Designing a minibinder against a phasin domain-containing protein

Our target, from a Paracoccaceae phasin domain-containing protein: MGTMKKDLIGGLPMPGLDMAMFLRPQVRMAEALLKQNVEVLDFLKVRFERDRALMGELAKAADPQEAMAIWSGFWQGALGDYASETNKLAAAVTEIAEQAVRTATEEGAALTKVMTPVTKAD

Our starting binder, 87 residues long: SLSSLEELARRSLDSMAILTEAFFRAVVESSPDPEEAREWIRSLRRFVRDLEKAVEGSDQPFAEAVREGARSLEELVDELEERYRDD

A model of the two together, with the target as the first chain:
């Protein structure tokens, strides 16, 4: 079992804060985008479960009036859910883009400090 | 991603429109009496109008799928209204 590396073997690498200080902001942005993909998949799973449940409700409808109420409620709920999730995802993508701009501005400022301070150090 | 949500939403809405059309056609055609069938057809017409209003003015991709489904349902309503005309 020789020397144990401080890589990803057996779990998390370093505490998240230390990793964030050494990782490029682009990796953090990619994580945020992947988190949004997970959110979308979770949402769609719930939607498909509701679609399947609709079939069970319709099979139990006693008359056409009950079936119509089931369809109307289902469509209205579905439209609301898709609209809300679409707006939520668009807002999340906008926030990620704004973070990217802030990151690029900070990297430019940091580069300027490196290029400038040598003549004034000590 | 937004693009993945839009495509999967479209597929789900397309499937729902197909099932809606099949279900309401079966319900109307199995109605035991023509006046009950006509009452169903009027309710379906109102449902189609409500669906169109819910997405009116929206430029989101899921709204386009809903409008396509509403057009298909409206074609069904037109067909059934003609078949069950009461004059």
């Amino acid at each position: 079992m020789g020397t144990m590396k401080k890589d990803l073997i057996g779990g998390l690498p370093m505490p998240g804060l230390d990793m964030a200080m050494f990782l490029r902001p682009q990796v953090r942005m990619a994580e945020a985008l992947l988190k949004q993909n997970v959110e979308v998949l979770d949402f769609l799973k719930v939607r498909f479960e509701r679609d399947r449940a609709l079939m069970g409700e319709l099979a139990k409808a006693a008359d056409p009036q009950e079936a119509m109420a089931i369809w109307s409620g289902f469509w209205q709920g579905a439209l609301g859910d898709y609209a809300s999730e679409t707006n939520k995802l668009a807002a999340a993508v906008t926030e990620i883009a704004e973070q990217a701009v802030r990151t690029a501005t900070e990297e430019g400022a940091a580069l300027t400090k490196v290029m400038t301070p040598v003549t004034k150090a000590d | 991603s937004l693009s993945s949500l839009e495509e999967l939403a479209r597929r789900s809405l397309d499937s729902m429109a197909i099932l809606t059309e099949a279900f309401f056609r079966a319900v109307v055609e199995s109605s035991p009496d023509p006046e009950e069938a006509r009452e169903w057809i009027r309710s379906l017409r109102r449902f189609v109008r409500d669906l169109e209003k819910a997405v009116e003015g929206s430029d989101q991709p899921f709204a386009e799928a809903v409008r396509e489904g509403a057009r298909s349902l409206e074609e069904l309503v037109d067909e059934l209204e003609e078949r069950y005309r009461d004059d």

The site is helical and largely hydrophobic, with the target's aromatic Trp71, Phe74, Trp75 and Tyr82 near its charged Arg47 and Asp51. Every structure and binding change here is computed, and none has been confirmed by measurement. Each trial makes substitutions in the best binder so far, the incumbent. We begin with a design that has no reliable placement on the target.

1. The way I see it, Leu5→Val with Phe62→Tyr is a non-event for predicted binding. Trimming a helix 1 side chain and adding a hydroxyl on helix 3 leaves the binder unplaced, with no contacts to interpret. The starting design stays.

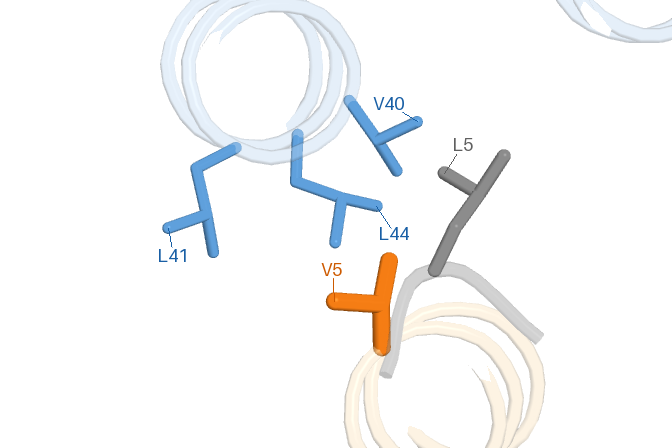
Leu5→Val near target Val40, Leu41 and Leu44, with the old binder laid onto the new pose, the old side chain gray, the new orange and target residues blue. Here and below, any dashes link polar atoms that lie close in one sampled model; only those that persist from model to model count as bonds in the text.

2. With Ala9→Tyr and Ser43→Ala, modelled binding holds steady. Adding a ring on helix 1 and removing a hydroxyl on helix 2 still yields no settled pose, so neither is kept.

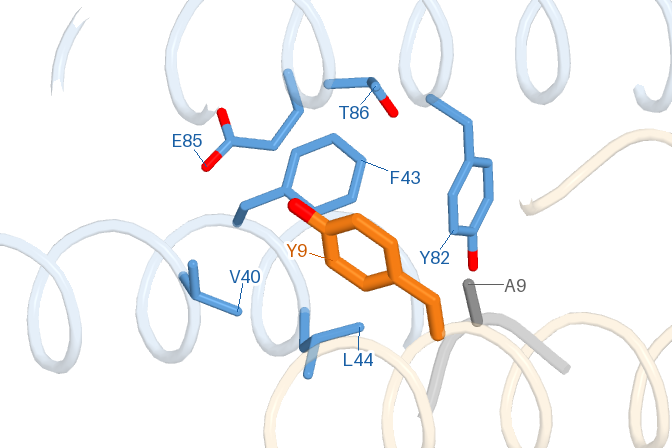
Ala9→Tyr near target Phe43, Leu44 and Tyr82.

3. Introduced into this binder, Trp40→Leu and Phe62→Tyr are a predicted improvement, and give us a new incumbent. A pose emerges: Leu40, on helix 2, rests against target Pro64, Gln65 and Met68, while Tyr62 meets target Tyr82 and Ala83. Tyr62 did not help in trial 1, which hints that the smaller residue at 40 matters, though it is never tested alone.

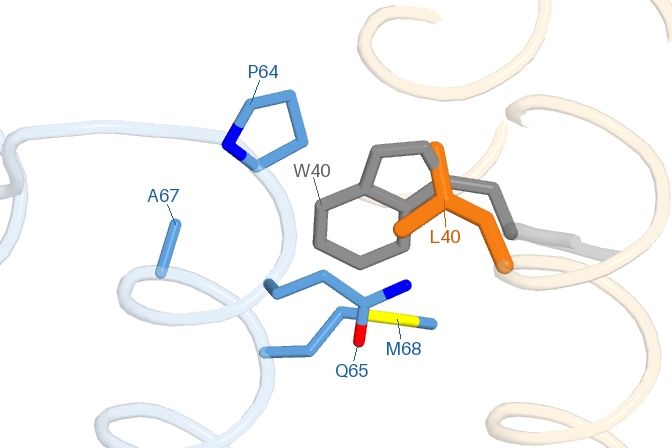
Trp40→Leu beside target Pro64, Gln65 and Met68.

4. Our model suggests that Met16→Asn with Phe24→Glu severely hinders recognition of the target. On helix 1, Met16 lay against target Asp51, Trp71, Phe74 and Trp75, and Phe24 against target Met68 and Trp71. The pose dissolves, plausibly because these replacements cover the rings poorly.

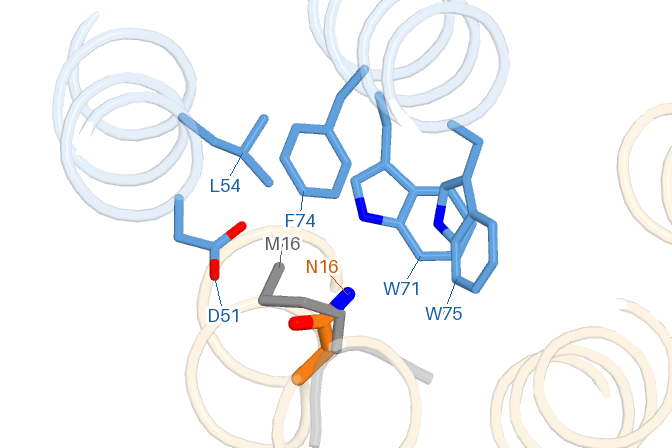
Met16→Asn near target Asp51, Trp71, Phe74 and Trp75.

5. As I read the prediction, Leu5→Asn with Phe47→Thr is a heavy loss for binding. Leu5 covered target Val40 and Leu41, and helix 2's Phe47 covered target Ser72 and Trp75. Small polar side chains probably weaken both patches, and no dependable pose remains.

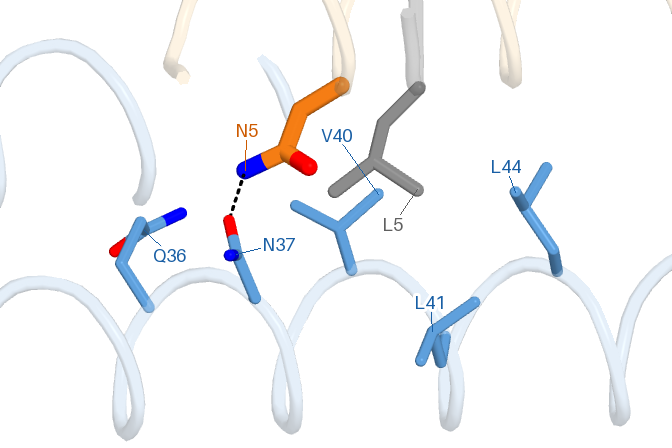
Leu5→Asn near target Val40, Leu41 and Leu44.

6. With Phe23→Met and Ala54→Ser, predicted binding weakens. Helix 1's Phe23 sat against target Leu58, Ala67 and Trp71, whereas helix 2's Ala54 only grazed target Leu79. The placement becomes uncertain. I suspect the missing ring, but cannot separate the two changes.

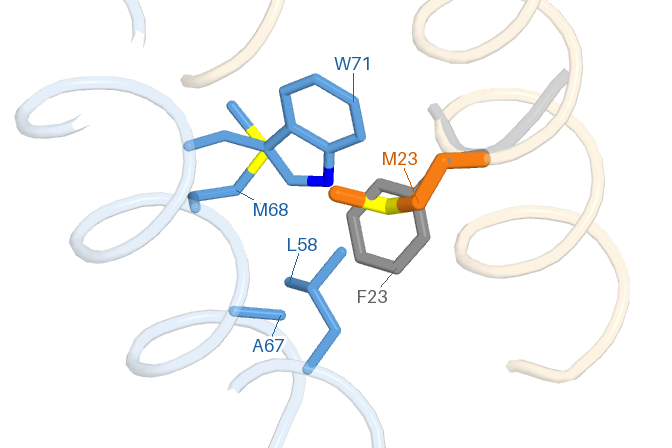
Phe23→Met near target Leu58, Ala67 and Trp71.

7. Made together, Leu2→His and Leu8→Met are a neutral change for computed binding. Early in helix 1, His2 reaches target Leu89, where leucine had no lasting contact. Met8 keeps leucine's partners, target Leu44 and Phe48. Other contacts come and go, and the incumbent stays.

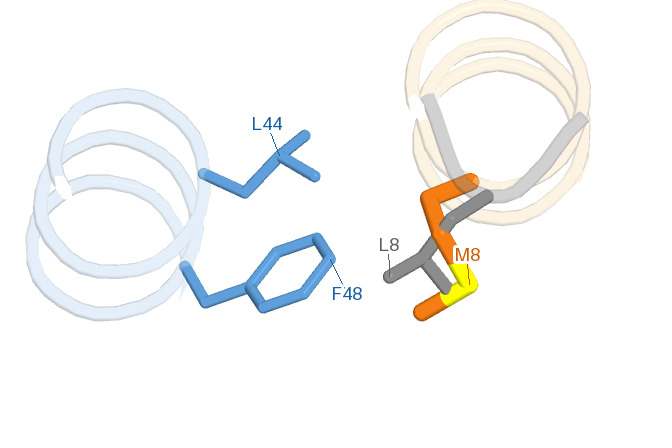
Leu8→Met beside target Leu44 and Phe48.

8. Our model suggests that Met16→Arg with Leu19→Ala greatly hinders recognition. Leu19 only brushed target Trp71, but Met16 lay among the target's aromatic rings. Arginine there may crowd them or be repelled by target Arg47. The binder can no longer be placed reliably.

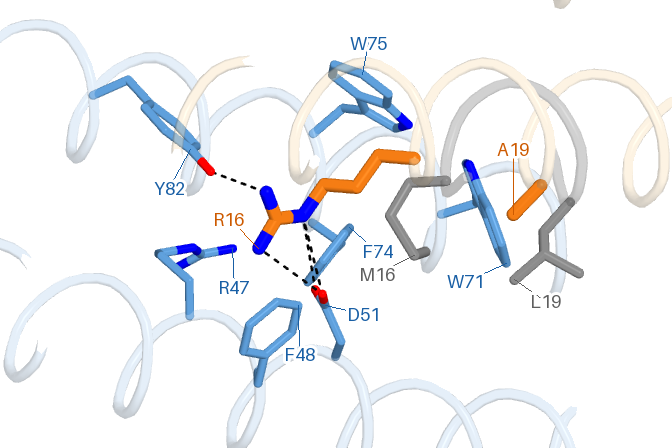
Met16→Arg and Leu19→Ala near target Arg47, Asp51, Trp71 and Trp75.

9. The way I see it, Leu5→Phe with Val27→Ile is a predicted gain, and both go forward. Where Leu5 met target Val40 and Leu41, Phe5 spans target Val40, Phe43, Tyr82, Glu85 and Leu89. Further along helix 1, Ile27 only skims target Pro64 and Met68, where valine sat against Pro64. The ring's wider reach is the likelier explanation.

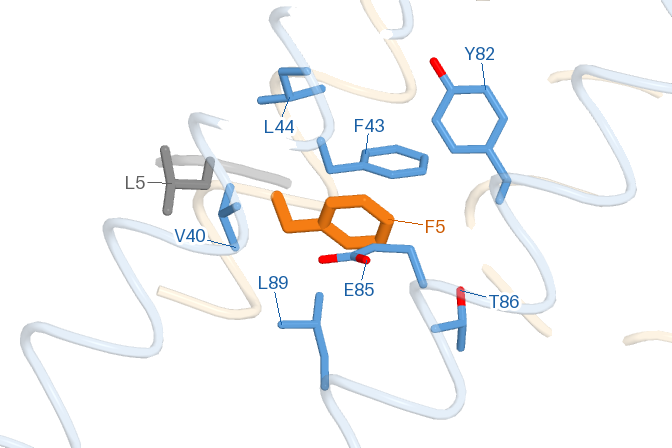
Leu5→Phe among target Val40, Phe43, Tyr82, Glu85 and Leu89.

10. With Phe5→Gln and Leu8→His, modelled binding weakens. Gln5 makes only glancing contact with the patch the ring filled. His8 keeps target Leu44 and adds target Phe48 and a hydrogen bond to target Tyr82, but these apparently cannot repay the lost packing.

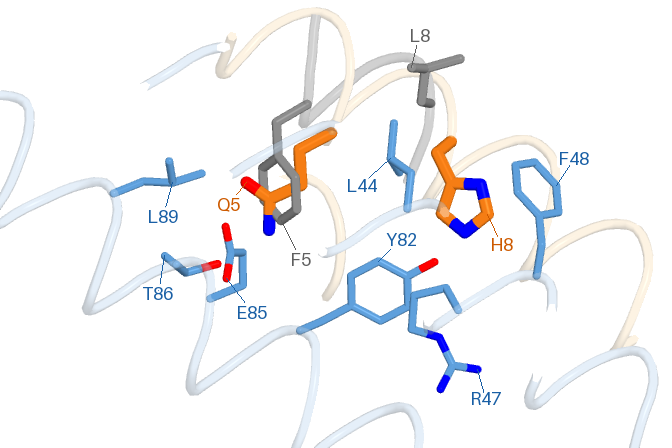
Phe5→Gln and Leu8→His near target Leu44, Phe48, Tyr82 and Leu89.

11. Introduced into this binder, Leu13→Ile and Met16→Glu are a computed improvement, and become part of the incumbent. Ile13 keeps target Tyr82 but loses Trp75. Glu16 gives up target Trp71, retains Phe74 and Trp75, and adds a salt bridge to target Arg47 and a hydrogen bond to target Tyr82. Binder Ser12 also bonds to that tyrosine. I infer that these polar partners outweigh the like charge of nearby target Asp51.

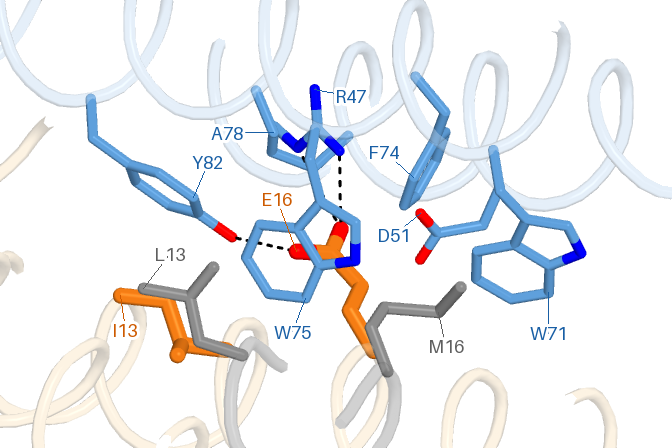
Met16→Glu and Leu13→Ile near target Arg47, Asp51, Trp75 and Tyr82.

12. Our model suggests that Ser1→Pro with Leu44→Glu has little effect on recognition. At the binder's tip, a backbone hydrogen bond to target Asn37 gives way to faint contact with target Gln36, Asn37 and Val40. On helix 2, Glu44 meets target Met68 as leucine did. Both positions seem tolerant, and the incumbent stays.

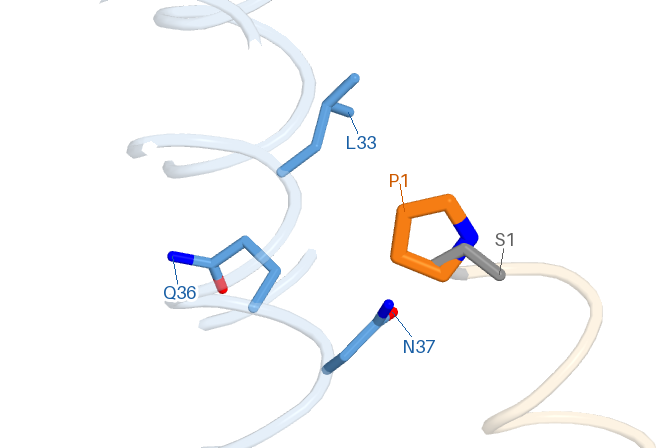
Ser1→Pro near target Gln36 and Asn37.

13. To my eye, Glu16→Thr with Leu51→Thr is a major predicted loss. Threonine at 16 is short and cannot form the salt bridge to target Arg47. At 51, on helix 2, it replaces a leucine that covered target Trp75. Either could explain why the pose is no longer trustworthy.

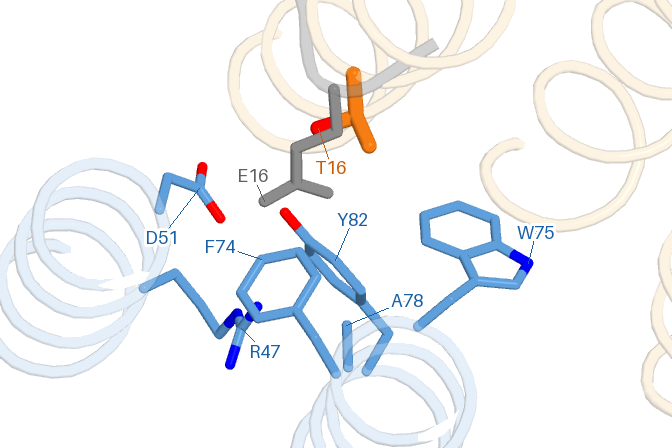
Glu16→Thr near target Arg47, Trp75 and Tyr82.

14. With Phe23→Asn and Val66→Trp, predicted binding weakens sharply, and the pose is lost. Asparagine removes the ring from target Ala67, Met68 and Trp71, while tryptophan may overfill the space where helix 3's Val66 met target Leu79.

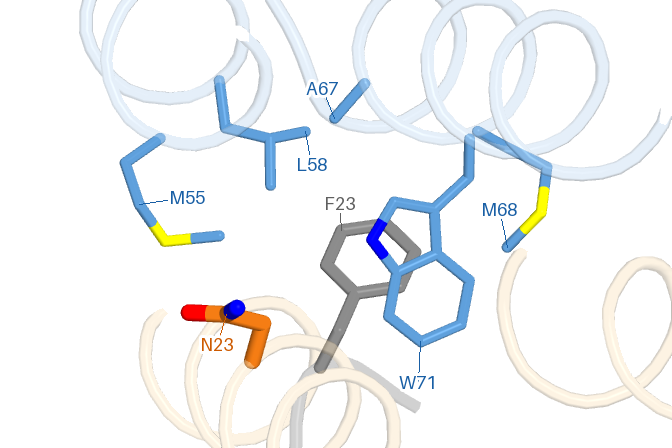
Phe23→Asn near target Ala67, Met68 and Trp71.

15. Introduced together, Leu19→Met and Phe23→Tyr are an improvement for modelled binding, and we keep both. Met19 leans on target Asp51, where leucine only brushed Trp71. Tyr23 holds target Ala67 and Trp71 and trades Met68 for Leu58, while binder Phe24 regains target Trp71. Set beside the methionine and asparagine variants, this suggests that position 23 suits a ring.

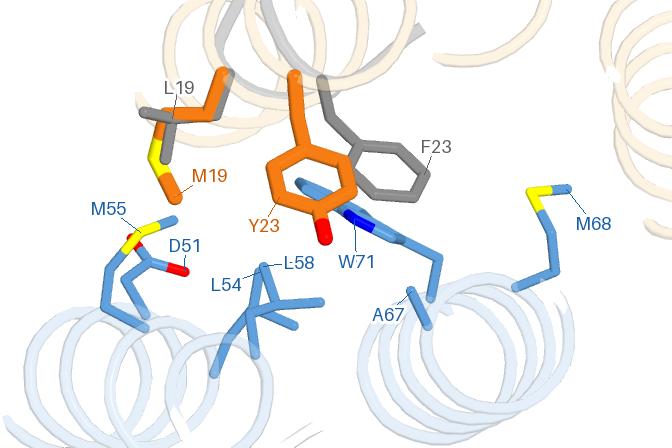
Phe23→Tyr and Leu19→Met near target Asp51, Leu58, Ala67 and Trp71.

16. Our model suggests that Glu16→Leu with Phe47→Trp strongly hinders recognition. Leu16 fits against target Trp71, Phe74 and Trp75, but forfeits the links to target Arg47 and Tyr82. Binder Trp47 gains a hydrogen bond to target Ser72, yet loses target Met68 and Trp71. Both changes sacrifice contacts, so either may be responsible.

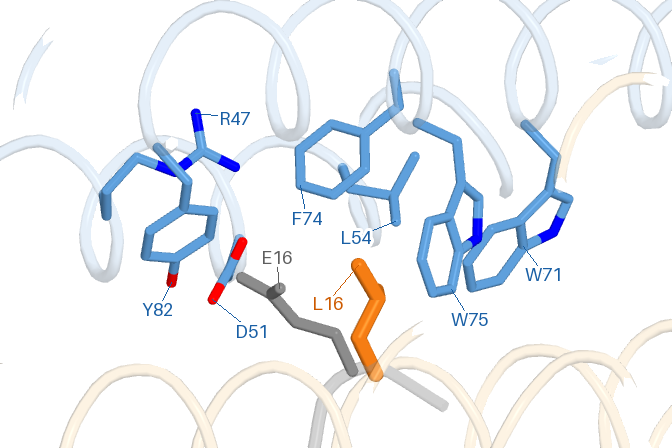
Glu16→Leu near target Arg47, Trp71, Trp75 and Tyr82.

17. The way I see it, Leu8→Val with Tyr62→Arg is a large loss for predicted binding. Val8 keeps target Leu44 and adds Val40. Arg62 keeps target Tyr82 and swaps Ala83 for a hydrogen bond to target Thr86. Binder Ser12 loses its bond to target Tyr82, and binder Val66 leaves target Leu79. These shifts may contribute, but hardly explain so large a drop.

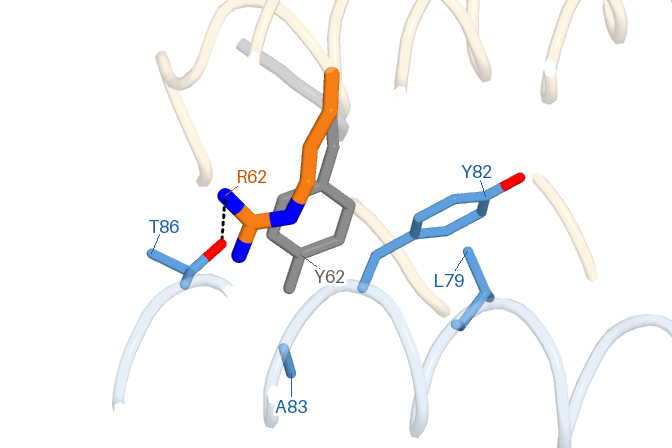
Tyr62→Arg near target Tyr82, Ala83 and Thr86.

The best design overall comes from trial 15, combining Leu5→Phe, Leu13→Ile, Met16→Glu, Leu19→Met, Phe23→Tyr, Val27→Ile, Trp40→Leu and Phe62→Tyr. It has a well-defined computed interface and is predicted to bind far better than the start.

Its sequence: SLSSFEELARRSIDSEAIMTEAYFRAIVESSPDPEEARELIRSLRRFVRDLEKAVEGSDQPYAEAVREGARSLEELVDELEERYRDD

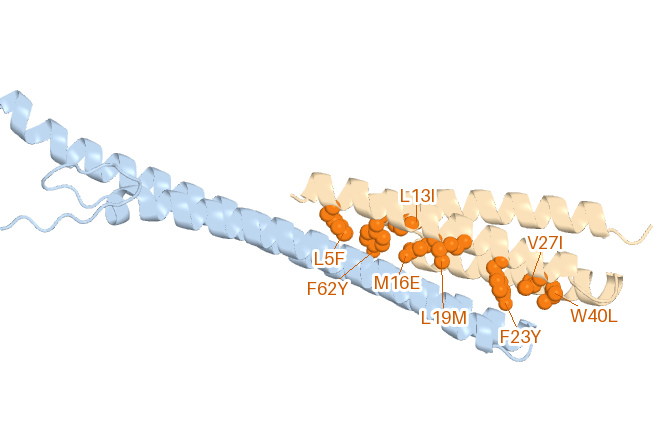
The final complex, with the target pale blue, the binder pale orange and side chains that differ from the start as orange spheres.

So what does this target want? Since substitutions came in pairs, each preference is an inference. On binder helix 1, the predictions favor a ring at 5, against target Val40, Phe43 and Leu89, and rings at 23 and 24, against target Trp71. Between them, they favor glutamate at 16, linking target Arg47 and Tyr82, supported by binder Ser12 and Thr20, which hydrogen-bond to target Tyr82 and Trp75 respectively.

On binder helix 2, they favor leucine at 40, by target Pro64, and Phe47 and Leu51 over target Trp75. On helix 3, they favor Tyr62 against target Tyr82 and a compact Val66 against target Leu79.

They argue against small polar residues at binder positions 5, 23, 47 and 51, against arginine, asparagine, threonine or leucine at 16, and against tryptophan at 40, 47 or 66. Above all, avoid trading an aromatic contact for a stray hydrogen bond: here, polar groups are predicted to pay best when the packing around them survives.